# Changing a nanobody against a bacterial cytochrome c

The target is cytochrome c from a Bacteroidia bacterium.

Target sequence: MKKQSKLQYPIVLALSCILASSAFTDPQIPWVAPEAVNKVENALPHSAEVVSLGKKLYESTCWTCHGLDGKGDGPAAATLQVKPADHTSLKIQSESDGAIFWKISTGRGDMQAYNKLFTVRERWALVHYIRSLSSKR

Starting nanobody, numbered sequentially along the chain: EVQLVESGGGLVQAGGSLRLSCAASGSISGIDAMGWYRQAPGKQRVVVASIFSDGIIDYSNSVKGRFTISRDNAKNTVYLQMNSLKPEDTAVYYCWLLNDGIRQYWGQGTQVTVSS

Predicted starting complex, target first:
Amino acid sequence: MKKQSKLQYPIVLALSCILASSAFTDPQIPWVAPEAVNKVENALPHSAEVVSLGKKLYESTCWTCHGLDGKGDGPAAATLQVKPADHTSLKIQSESDGAIFWKISTGRGDMQAYNKLFTVRERWALVHYIRSLSSKR
Amino acid sequence: EVQLVESGGGLVQAGGSLRLSCAASGSISGIDAMGWYRQAPGKQRVVVASIFSDGIIDYSNSVKGRFTISRDNAKNTVYLQMNSLKPEDTAVYYCWLLNDGIRQYWGQGTQVTVSS
């Protein structure tokens, strides 16, 4: 039983060069919620009242970075280290309600944590409003 | 650890009423919300009514005006009074409890069947 990986050495080197080129592009680190939060279901029924609450909160607090239409193009966006999410995008709309709620609650970098500023109900209302932004894509 | 036990389901004719109950037991602290989901055959489970720790109540549009959620805080029990029942309300109804923002507990479910 002798391992004969020596025959694969030139192929491994070629793949290593390709991977090194990818590392030099320095892509933004993806914001991935813990897998467990994908099981968390939205605590608020969908309703016009809930979406309206979410809209009000969004337009008072979130819009300066995310924009009034949620496209990540708010007036402060250019000053941030990481571009604000486009809440109209398929990428964001494919995330679970629990993942979006977790991100609002926990924050990262320039996106502050809202778990002490907004109630649980208010953060779920923001999730409902963010879902409504898919129509503006 | 929290346990939820539902009761009160059954078979009822359209236009009738049922009252569901859900008792929570165990180590209960920091309850953010309690409420009811339902799952109709072949469909995803959806929230129909929620009552938050500050007393705010939210209903889905499909049940608003017909269903009433209430809570007895001393017993950690939530109720769902369901009036003017329609065949579309046929589902398994699940009690749920939200703790610490993201920790959810589920009851076993109780069947509600509304015949036309």
């Amino acid at each position: 039983m002798k391992k004969q990986s020596k025959l694969q050495y030139p192929i491994v080197l070629a793949l290593s060069c390709i991977l090194a080129s990818s590392a030099f592009t320095d892509p933004q680190i993806p914001w991935v919620a813990p897998e467990a939060v994908n099981k968390v279901e939205n605590a608020l029924p969908h309703s016009a009242e809930v979406v309206s609450l979410g809209k009000k909160l969004y337009e008072s607090t979130c819009w300066t970075c995310h924009g009034l239409d949620g496209k990540g193009d708010g007036p402060a966006a250019a000053t941030l280290q990481v571009k604000p999410a486009d809440h109209t995008s398929l990428k964001i709309q494919s995330e679970s309600d629990g993942a979006i709620f977790w991100k609002i609650s926990t924050g990262r970098g320039d996106m502050q944590a809202y778990n002490k500023l907004f109630t649980v109900r208010e953060r779920w209302a923001l999730v409902h409003y963010i879902r409504s932004l898919s129509s503006k894509r | 650890e929290v346990q939820l036990v539902e009761s009160g389901g059954g078979l009822v004719q359209a236009g009738g009423s049922l009252r569901l109950s859900c008792a929570a037991s165990g180590s209960i602290s920091g309850i953010d919300a309690m409420g009811w989901y339902r799952q109709a055959p072949g469909k995803q489970r959806v929230v129909v009514a929620s009552i938050f720790s500050d007393g705010i109540i939210d209903y889905s549009n499909s049940v608003k005006g017909r269903f009433t959620i209430s809570r007895d805080n001393a017993k950690n029990t939530v109720y769902l009074q369901m009036n003017s029942l329609k065949p579309e309300d046929t589902a398994v109804y699940y009690c749920w409890l939200l703790n610490d923002g993201i920790r959810q507990y589920w009851g076993q479910g109780t069947q509600v069947t509304v015949s036309s």

All structures and effects on binding described here are computed estimates, and none has been tested by experiment.

## Mutant 1: F52L/I102R

The binder's F52, in CDR2, rests against target A43, L44 and R121, while its I102, in CDR3, touches target F101. Predicted binding is greatly reduced, and the model finds no reliable placement for the mutant. The lost aromatic ring, the added charge or both could be responsible.

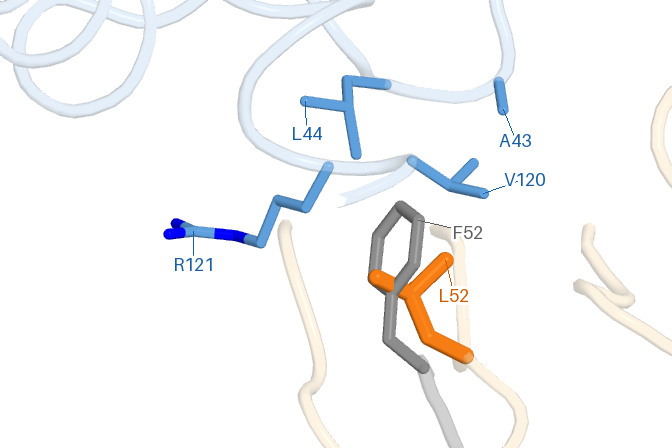
F52L near target A43, L44, V120 and R121, with the old side chain gray, the new one orange and target residues blue. These views use one predicted model apiece and draw its polar contacts as dashes; the text goes by what most predictions agree on, which may be fewer bonds.

## Mutant 2: I56F/D58Q/G101F

Binder I56 touches target R121, and binder D58 forms a salt bridge with that arginine while lying against target L44 and P45. Binder G101 grazes target F101 and V120. The modelled interaction gets much weaker, leaving no trustworthy pose. Removing the charge that pairs with R121 is one plausible cause.

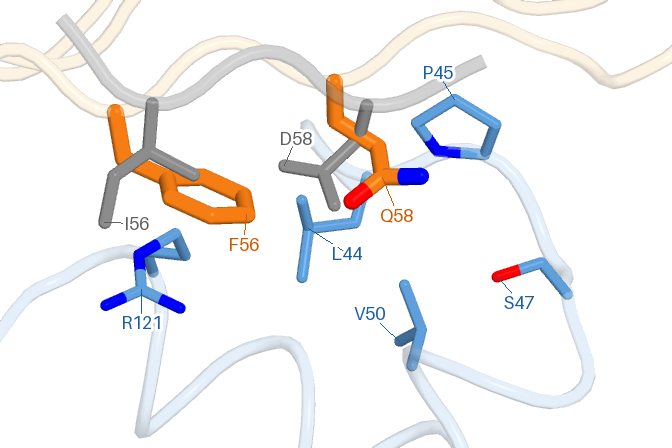
D58Q and I56F near target L44, P45 and R121.

## Mutant 3: F52L/I56P/Y59D

In CDR2, F52 and I56 both meet target R121, and Y59 brushes target P45 and S47. This mutant is expected to be a far weaker binder and cannot be placed with confidence. Besides the loss of two aromatic rings, proline may distort the loop.

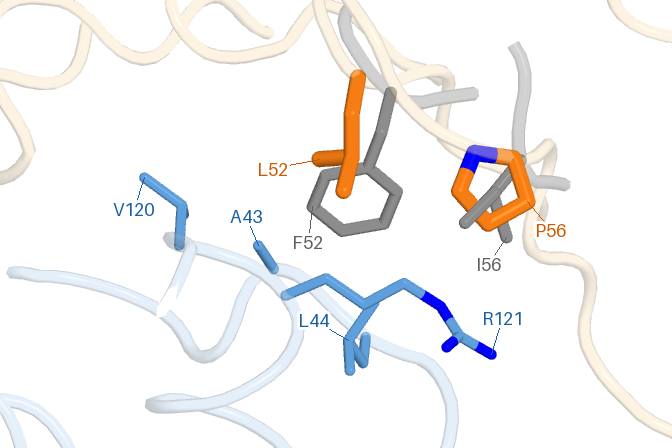
F52L and I56P near target A43, L44, V120 and R121.

## Mutant 4: I57T/G101F

Binder I57 has no lasting target contact, and G101, lacking a side chain, only skims target F101 and V120. The pair is predicted to stabilize the complex greatly, and this mutant becomes the parent sequence.

The binder's new F101 lies against the target's F101 and S105, while T57 still has no steady partner. Binder F52 gains target V120, and binder I102 moves from target F101 to V37. Added nonpolar contact is a likely contributor, though the changes are not tested separately.

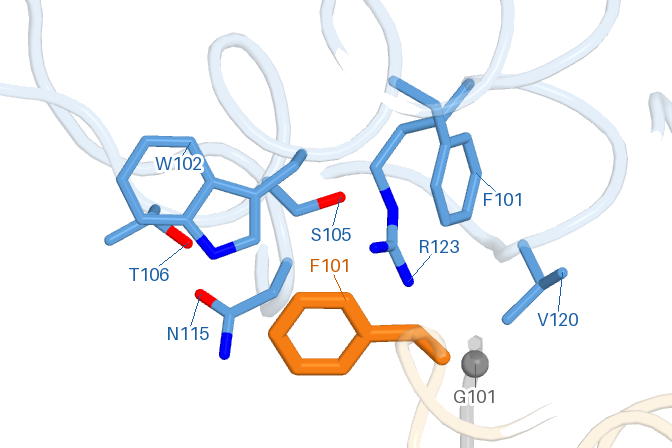
Binder G101F near target F101, W102, S105 and V120.

## Mutant 5: I56V/N99T/F101R

Binder I56 touches target R121, N99 has no steady partner, and the newly added F101 meets target F101 and S105. Predicted binding is improved, so all three changes carry forward.

V56 keeps the R121 contact, but neither T99 nor R101 engages the target consistently. The benefit may come from a resettled interface: binder L98 reaches target W124, D58 lies closer against target R121, and I102 returns from target V37 to F101. An aromatic residue at binder position 101 thus appears dispensable.

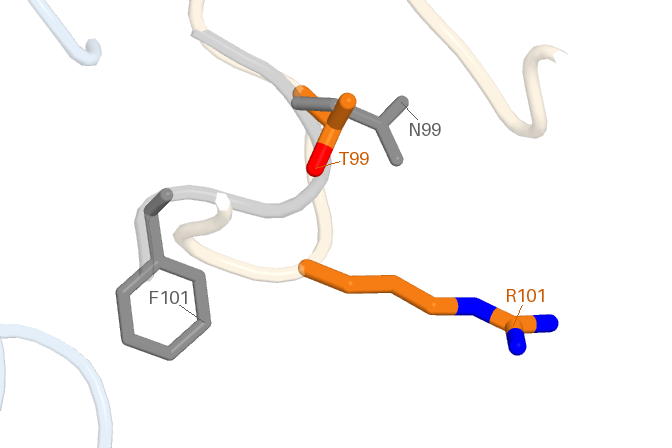
F101R and N99T, with the old binder laid onto the new pose and no target residue near enough to draw.

## Mutant 6: S50W/W96F/Q104L

Binder S50 hydrogen-bonds to the backbone of target A43, a residue that binder W96 also touches. Binder Q104 lies against target V40 and E41 and bonds to the E41 backbone. These changes are expected to reduce affinity sharply, and no dependable pose emerges. Tryptophan may be too bulky at position 50, and leucine cannot replace glutamine's hydrogen bond.

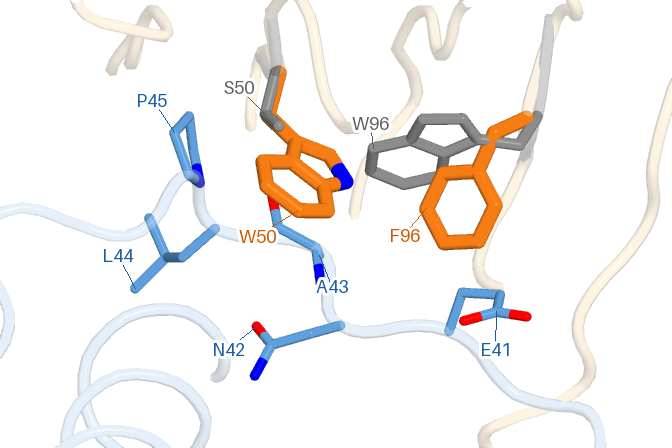
S50W and W96F, with the mutant laid onto the earlier design's pose, near target E41, N42 and A43.

## Mutant 7: S50T/W96M/R103E

Binder S50 and W96 both engage target A43, whereas R103 has no regular target contact. The modelled interaction gets stronger, making this the new parent sequence.

T50 keeps the backbone hydrogen bond and also nestles against A43, as suits a side chain with both a hydroxyl and a methyl. M96 only grazes A43, and E103 has no steady partner. Binder I102 gains target V40, while F52 loses target A43. Which change supplies the benefit is unresolved.

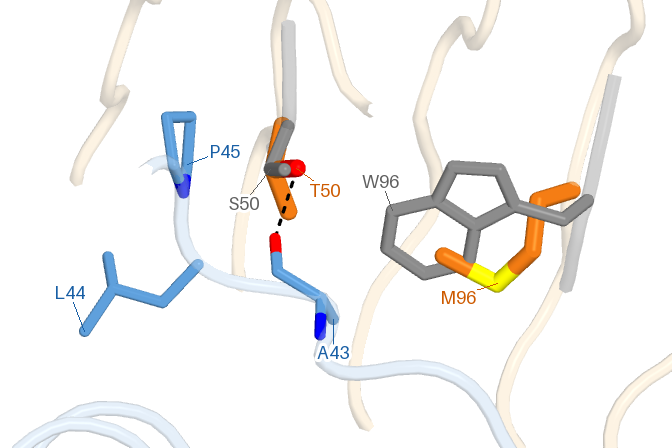
S50T and W96M near target A43, L44 and P45.

## Mutant 8: Y59F/L98Y/Q104N

Binder Y59 brushes target P45, L98 touches target W124, and Q104 bonds to the backbone of target E41. Predicted binding is reduced.

F59 still brushes P45. Y98 keeps W124 and adds target V40, E41 and A43, hydrogen-bonding to the backbones of the last two. The shorter N104 loses its hydrogen bond and retains only faint contact, which may outweigh the tyrosine's gains.

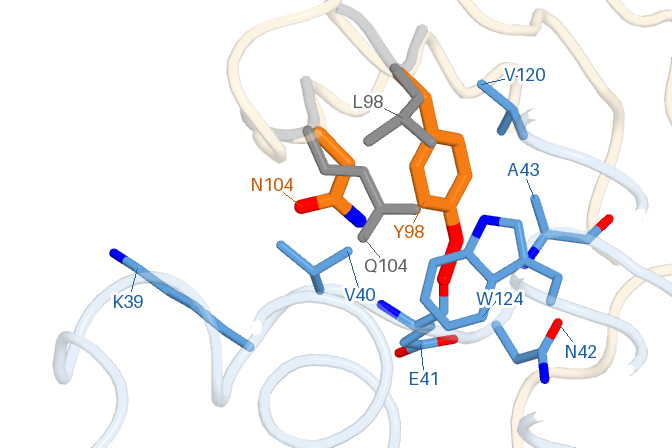
L98Y and Q104N near target V40, E41, A43 and W124.

## Mutant 9: L98Y/I102R

Binder L98 meets target W124, and I102 sits against target V40, F101 and W102. Together the changes are predicted to destabilize the complex.

Y98 now meets target F101 and V120. R102 touches target S105 and hydrogen-bonds to T106, but comes near target R123. Repulsion between the arginines and loss of isoleucine's nonpolar contacts are both plausible costs.

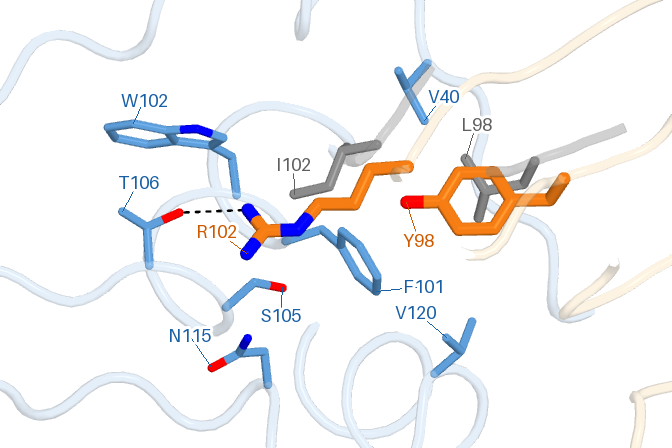
I102R and L98Y near target F101, S105, T106 and V120.

## Mutant 10: D32E/F52M/Q104F

Binder D32, in CDR1, touches target V120; F52 covers target L44, V120 and R121; and Q104 holds target V40 and E41. A much weaker binder is expected.

E32 gains a salt bridge with target R123, and F104 meets target V37, V40, F101 and W124. However, M52 loses L44 and position 104 loses its hydrogen bond. In the framework, R45 gives up its salt bridge with target E41, and Y37 switches its backbone bond from target N42 to E41. The new contacts seem to come at the expense of more useful ones.

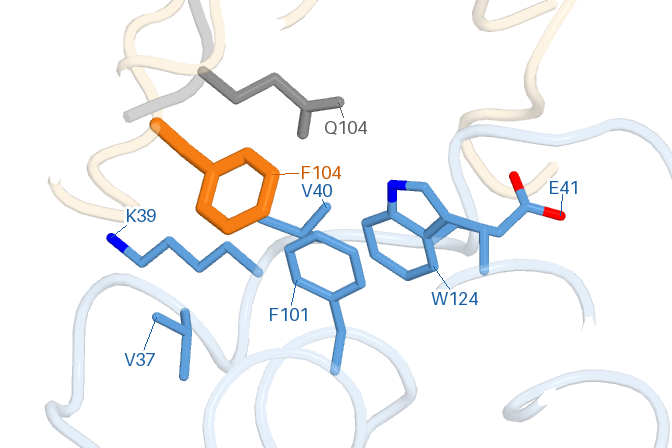
Q104F near target V37, V40, E41, F101 and W124.

## Mutant 11: F52D/V56L/Y59R

Binder F52 and V56 both rest on target R121, and Y59 skims target P45. The modelled interaction gets far weaker. All three new residues make only glancing contact, and binder I102 loses target V40. Despite the nearby arginine, aspartate probably cannot replace the broad nonpolar face of phenylalanine.

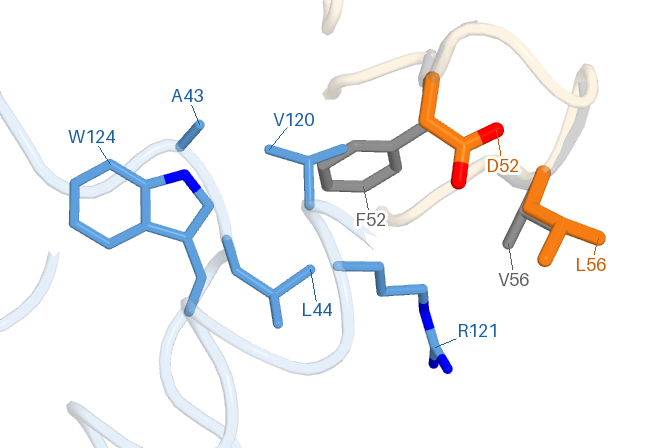
F52D and V56L near target L44, V120 and R121.

## Mutant 12: D32W/D58G/Y59W

Binder D32 touches target V120, D58 pairs with target R121, and Y59 grazes target P45. The combination is predicted to destabilize the complex severely.

W32 spreads across target F101, V120 and R123, while W59 remains peripheral. G58 loses the salt bridge and scarcely reaches target L44 and P45, a loss that added bulk elsewhere apparently cannot offset.

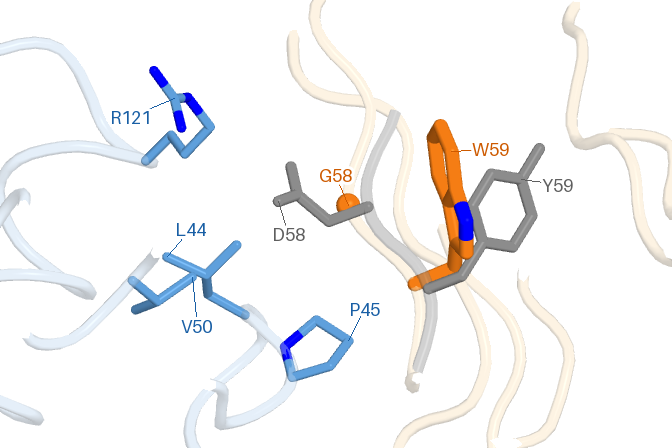
D58G and Y59W near target L44, P45 and R121.

## Mutant 13: T50S/V56K

Binder T50 touches and hydrogen-bonds to target A43, and V56 meets target R121. Predicted binding is essentially unchanged, and the parent sequence stays.

S50 keeps only the hydrogen bond, but binder F52 regains A43, perhaps compensating. K56 still lies against R121, suggesting that this position can tolerate even a like charge.

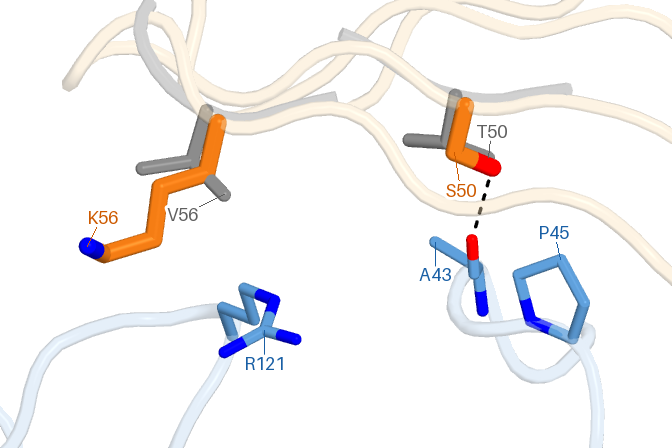
T50S and V56K near target A43, P45 and R121.

## Mutant 14: D32G/L98K

Binder D32 contacts target V120, and L98 contacts target W124. The pair is expected to reduce affinity.

G32 hardly reaches V120. K98 moves onto target V40 and F101, both of which binder I102 loses, and binder D58 sits less snugly against target R121. Lysine may be displacing a residue better suited to that nonpolar patch.

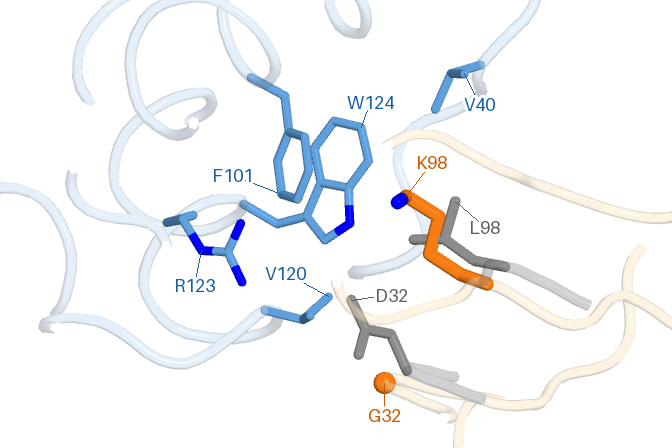
L98K and D32G near target V40, F101, V120 and W124.

## Mutant 15: T50S/V56I

Binder T50, on target A43, and V56, on target R121, both revert to their starting residues. The modelled interaction is about as strong as before, so the parent sequence is kept.

S50 retains the backbone bond, I56 touches R121, and binder F52 again picks up A43. These conservative exchanges appear to preserve what matters at both sites.

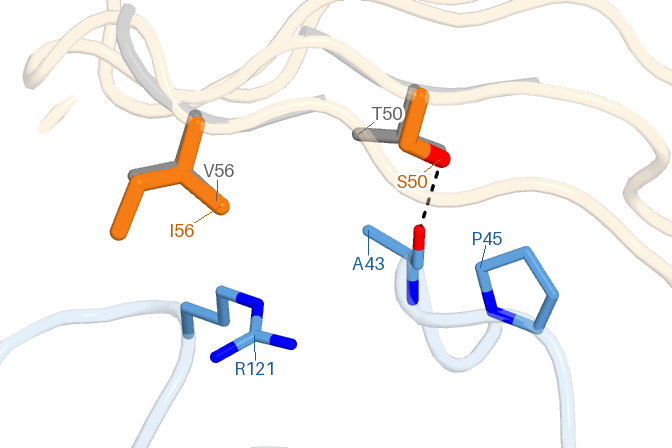
T50S and V56I near target A43, P45 and R121.

## Mutant 16: F52D/D58R/L98S

Binder F52 and D58 both engage target L44 and R121, while L98 touches target W124. Predicted binding is drastically reduced, with no credible pose to inspect. Two nonpolar side chains become small and polar, and an arginine replaces the acidic partner of R121, so each change could contribute.

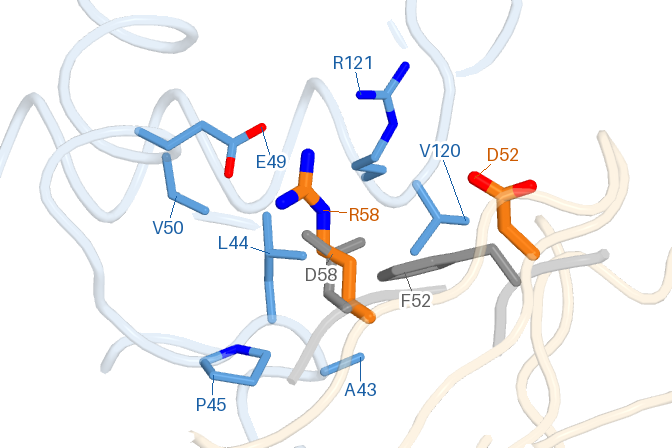
D58R and F52D near target L44, P45, V120 and R121.

## Mutant 17: V56W/D58I/Q104T

Binder V56 touches target R121, D58 forms the salt bridge with it, and Q104 bonds to target E41. This mutant is expected to be a much weaker binder.

W56 keeps R121, I58 keeps target L44 and P45, and T104 meets target K39 and V40. The polar bonds from positions 58 and 104 are gone, and a new salt bridge from binder D54 to R121 seems an insufficient substitute.

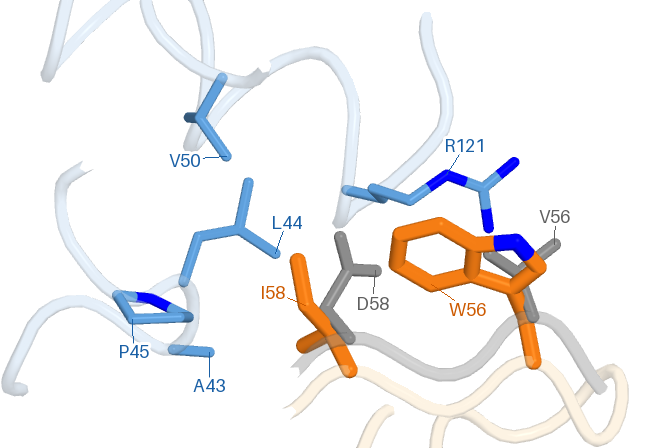
D58I and V56W near target L44, P45 and R121.

## Mutant 18: D32Y/M96Y

Binder D32 rests on target V120, and M96 lightly touches target A43. The modelled interaction gets weaker. Y32 adds target F101 and Y96 settles against A43, while binder Q104 fits less closely against target E41. These contacts do not clearly explain the result.

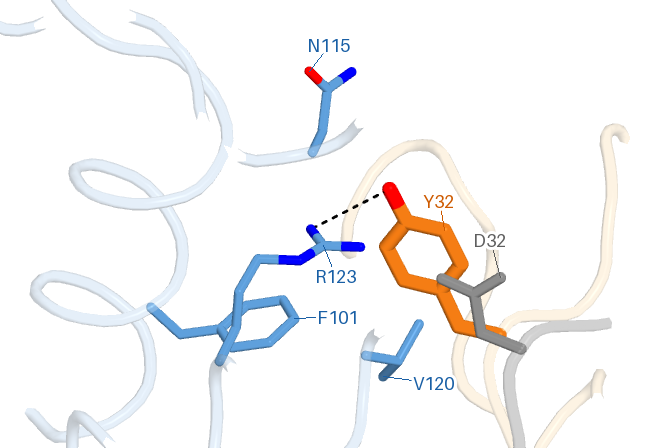
D32Y near target F101, V120 and R123.

## The resulting design

Mutant 7 is the best design overall, with predicted binding greatly improved over the start. It carries S50T/I56V/I57T/W96M/N99T/G101R/R103E.

Final sequence: EVQLVESGGGLVQAGGSLRLSCAASGSISGIDAMGWYRQAPGKQRVVVATIFSDGVTDYSNSVKGRFTISRDNAKNTVYLQMNSLKPEDTAVYYCMLLTDRIEQYWGQGTQVTVSS

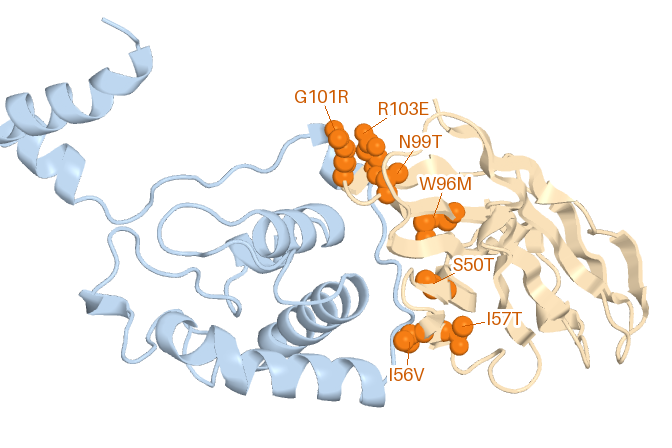
The whole final complex, with the target pale blue, the binder pale orange and side chains that differ from the start as orange spheres.

## What this target wants from a binder

In CDR2, the predictions favor an aromatic F52 against target L44, V120 and R121, and an acidic D58 paired with R121. Every mutant replacing either has much lower predicted affinity, although other changes always accompany the replacement. Position 50 suits serine or threonine, whose hydroxyl reaches the backbone of target A43, and position 56 accepts valine, isoleucine or lysine.

In CDR3, they favor aliphatic residues on the target's nonpolar surface, with L98 on target W124 and I102 on target V40, F101 and W102. Q104 supplies a polar side chain long enough to bond to the backbone of target E41. Framework Y37, R45 and W106 also engage E41, and framework V47 touches target P45.

The predictions argue against mutants with positive charge at binder position 58, 98 or 102, or bulk at 50, and none replacing D32 improves predicted binding. Larger side chains often add contacts while the modelled interaction weakens, so the favored designs keep the salt bridges and backbone hydrogen bonds at the center of this interface intact.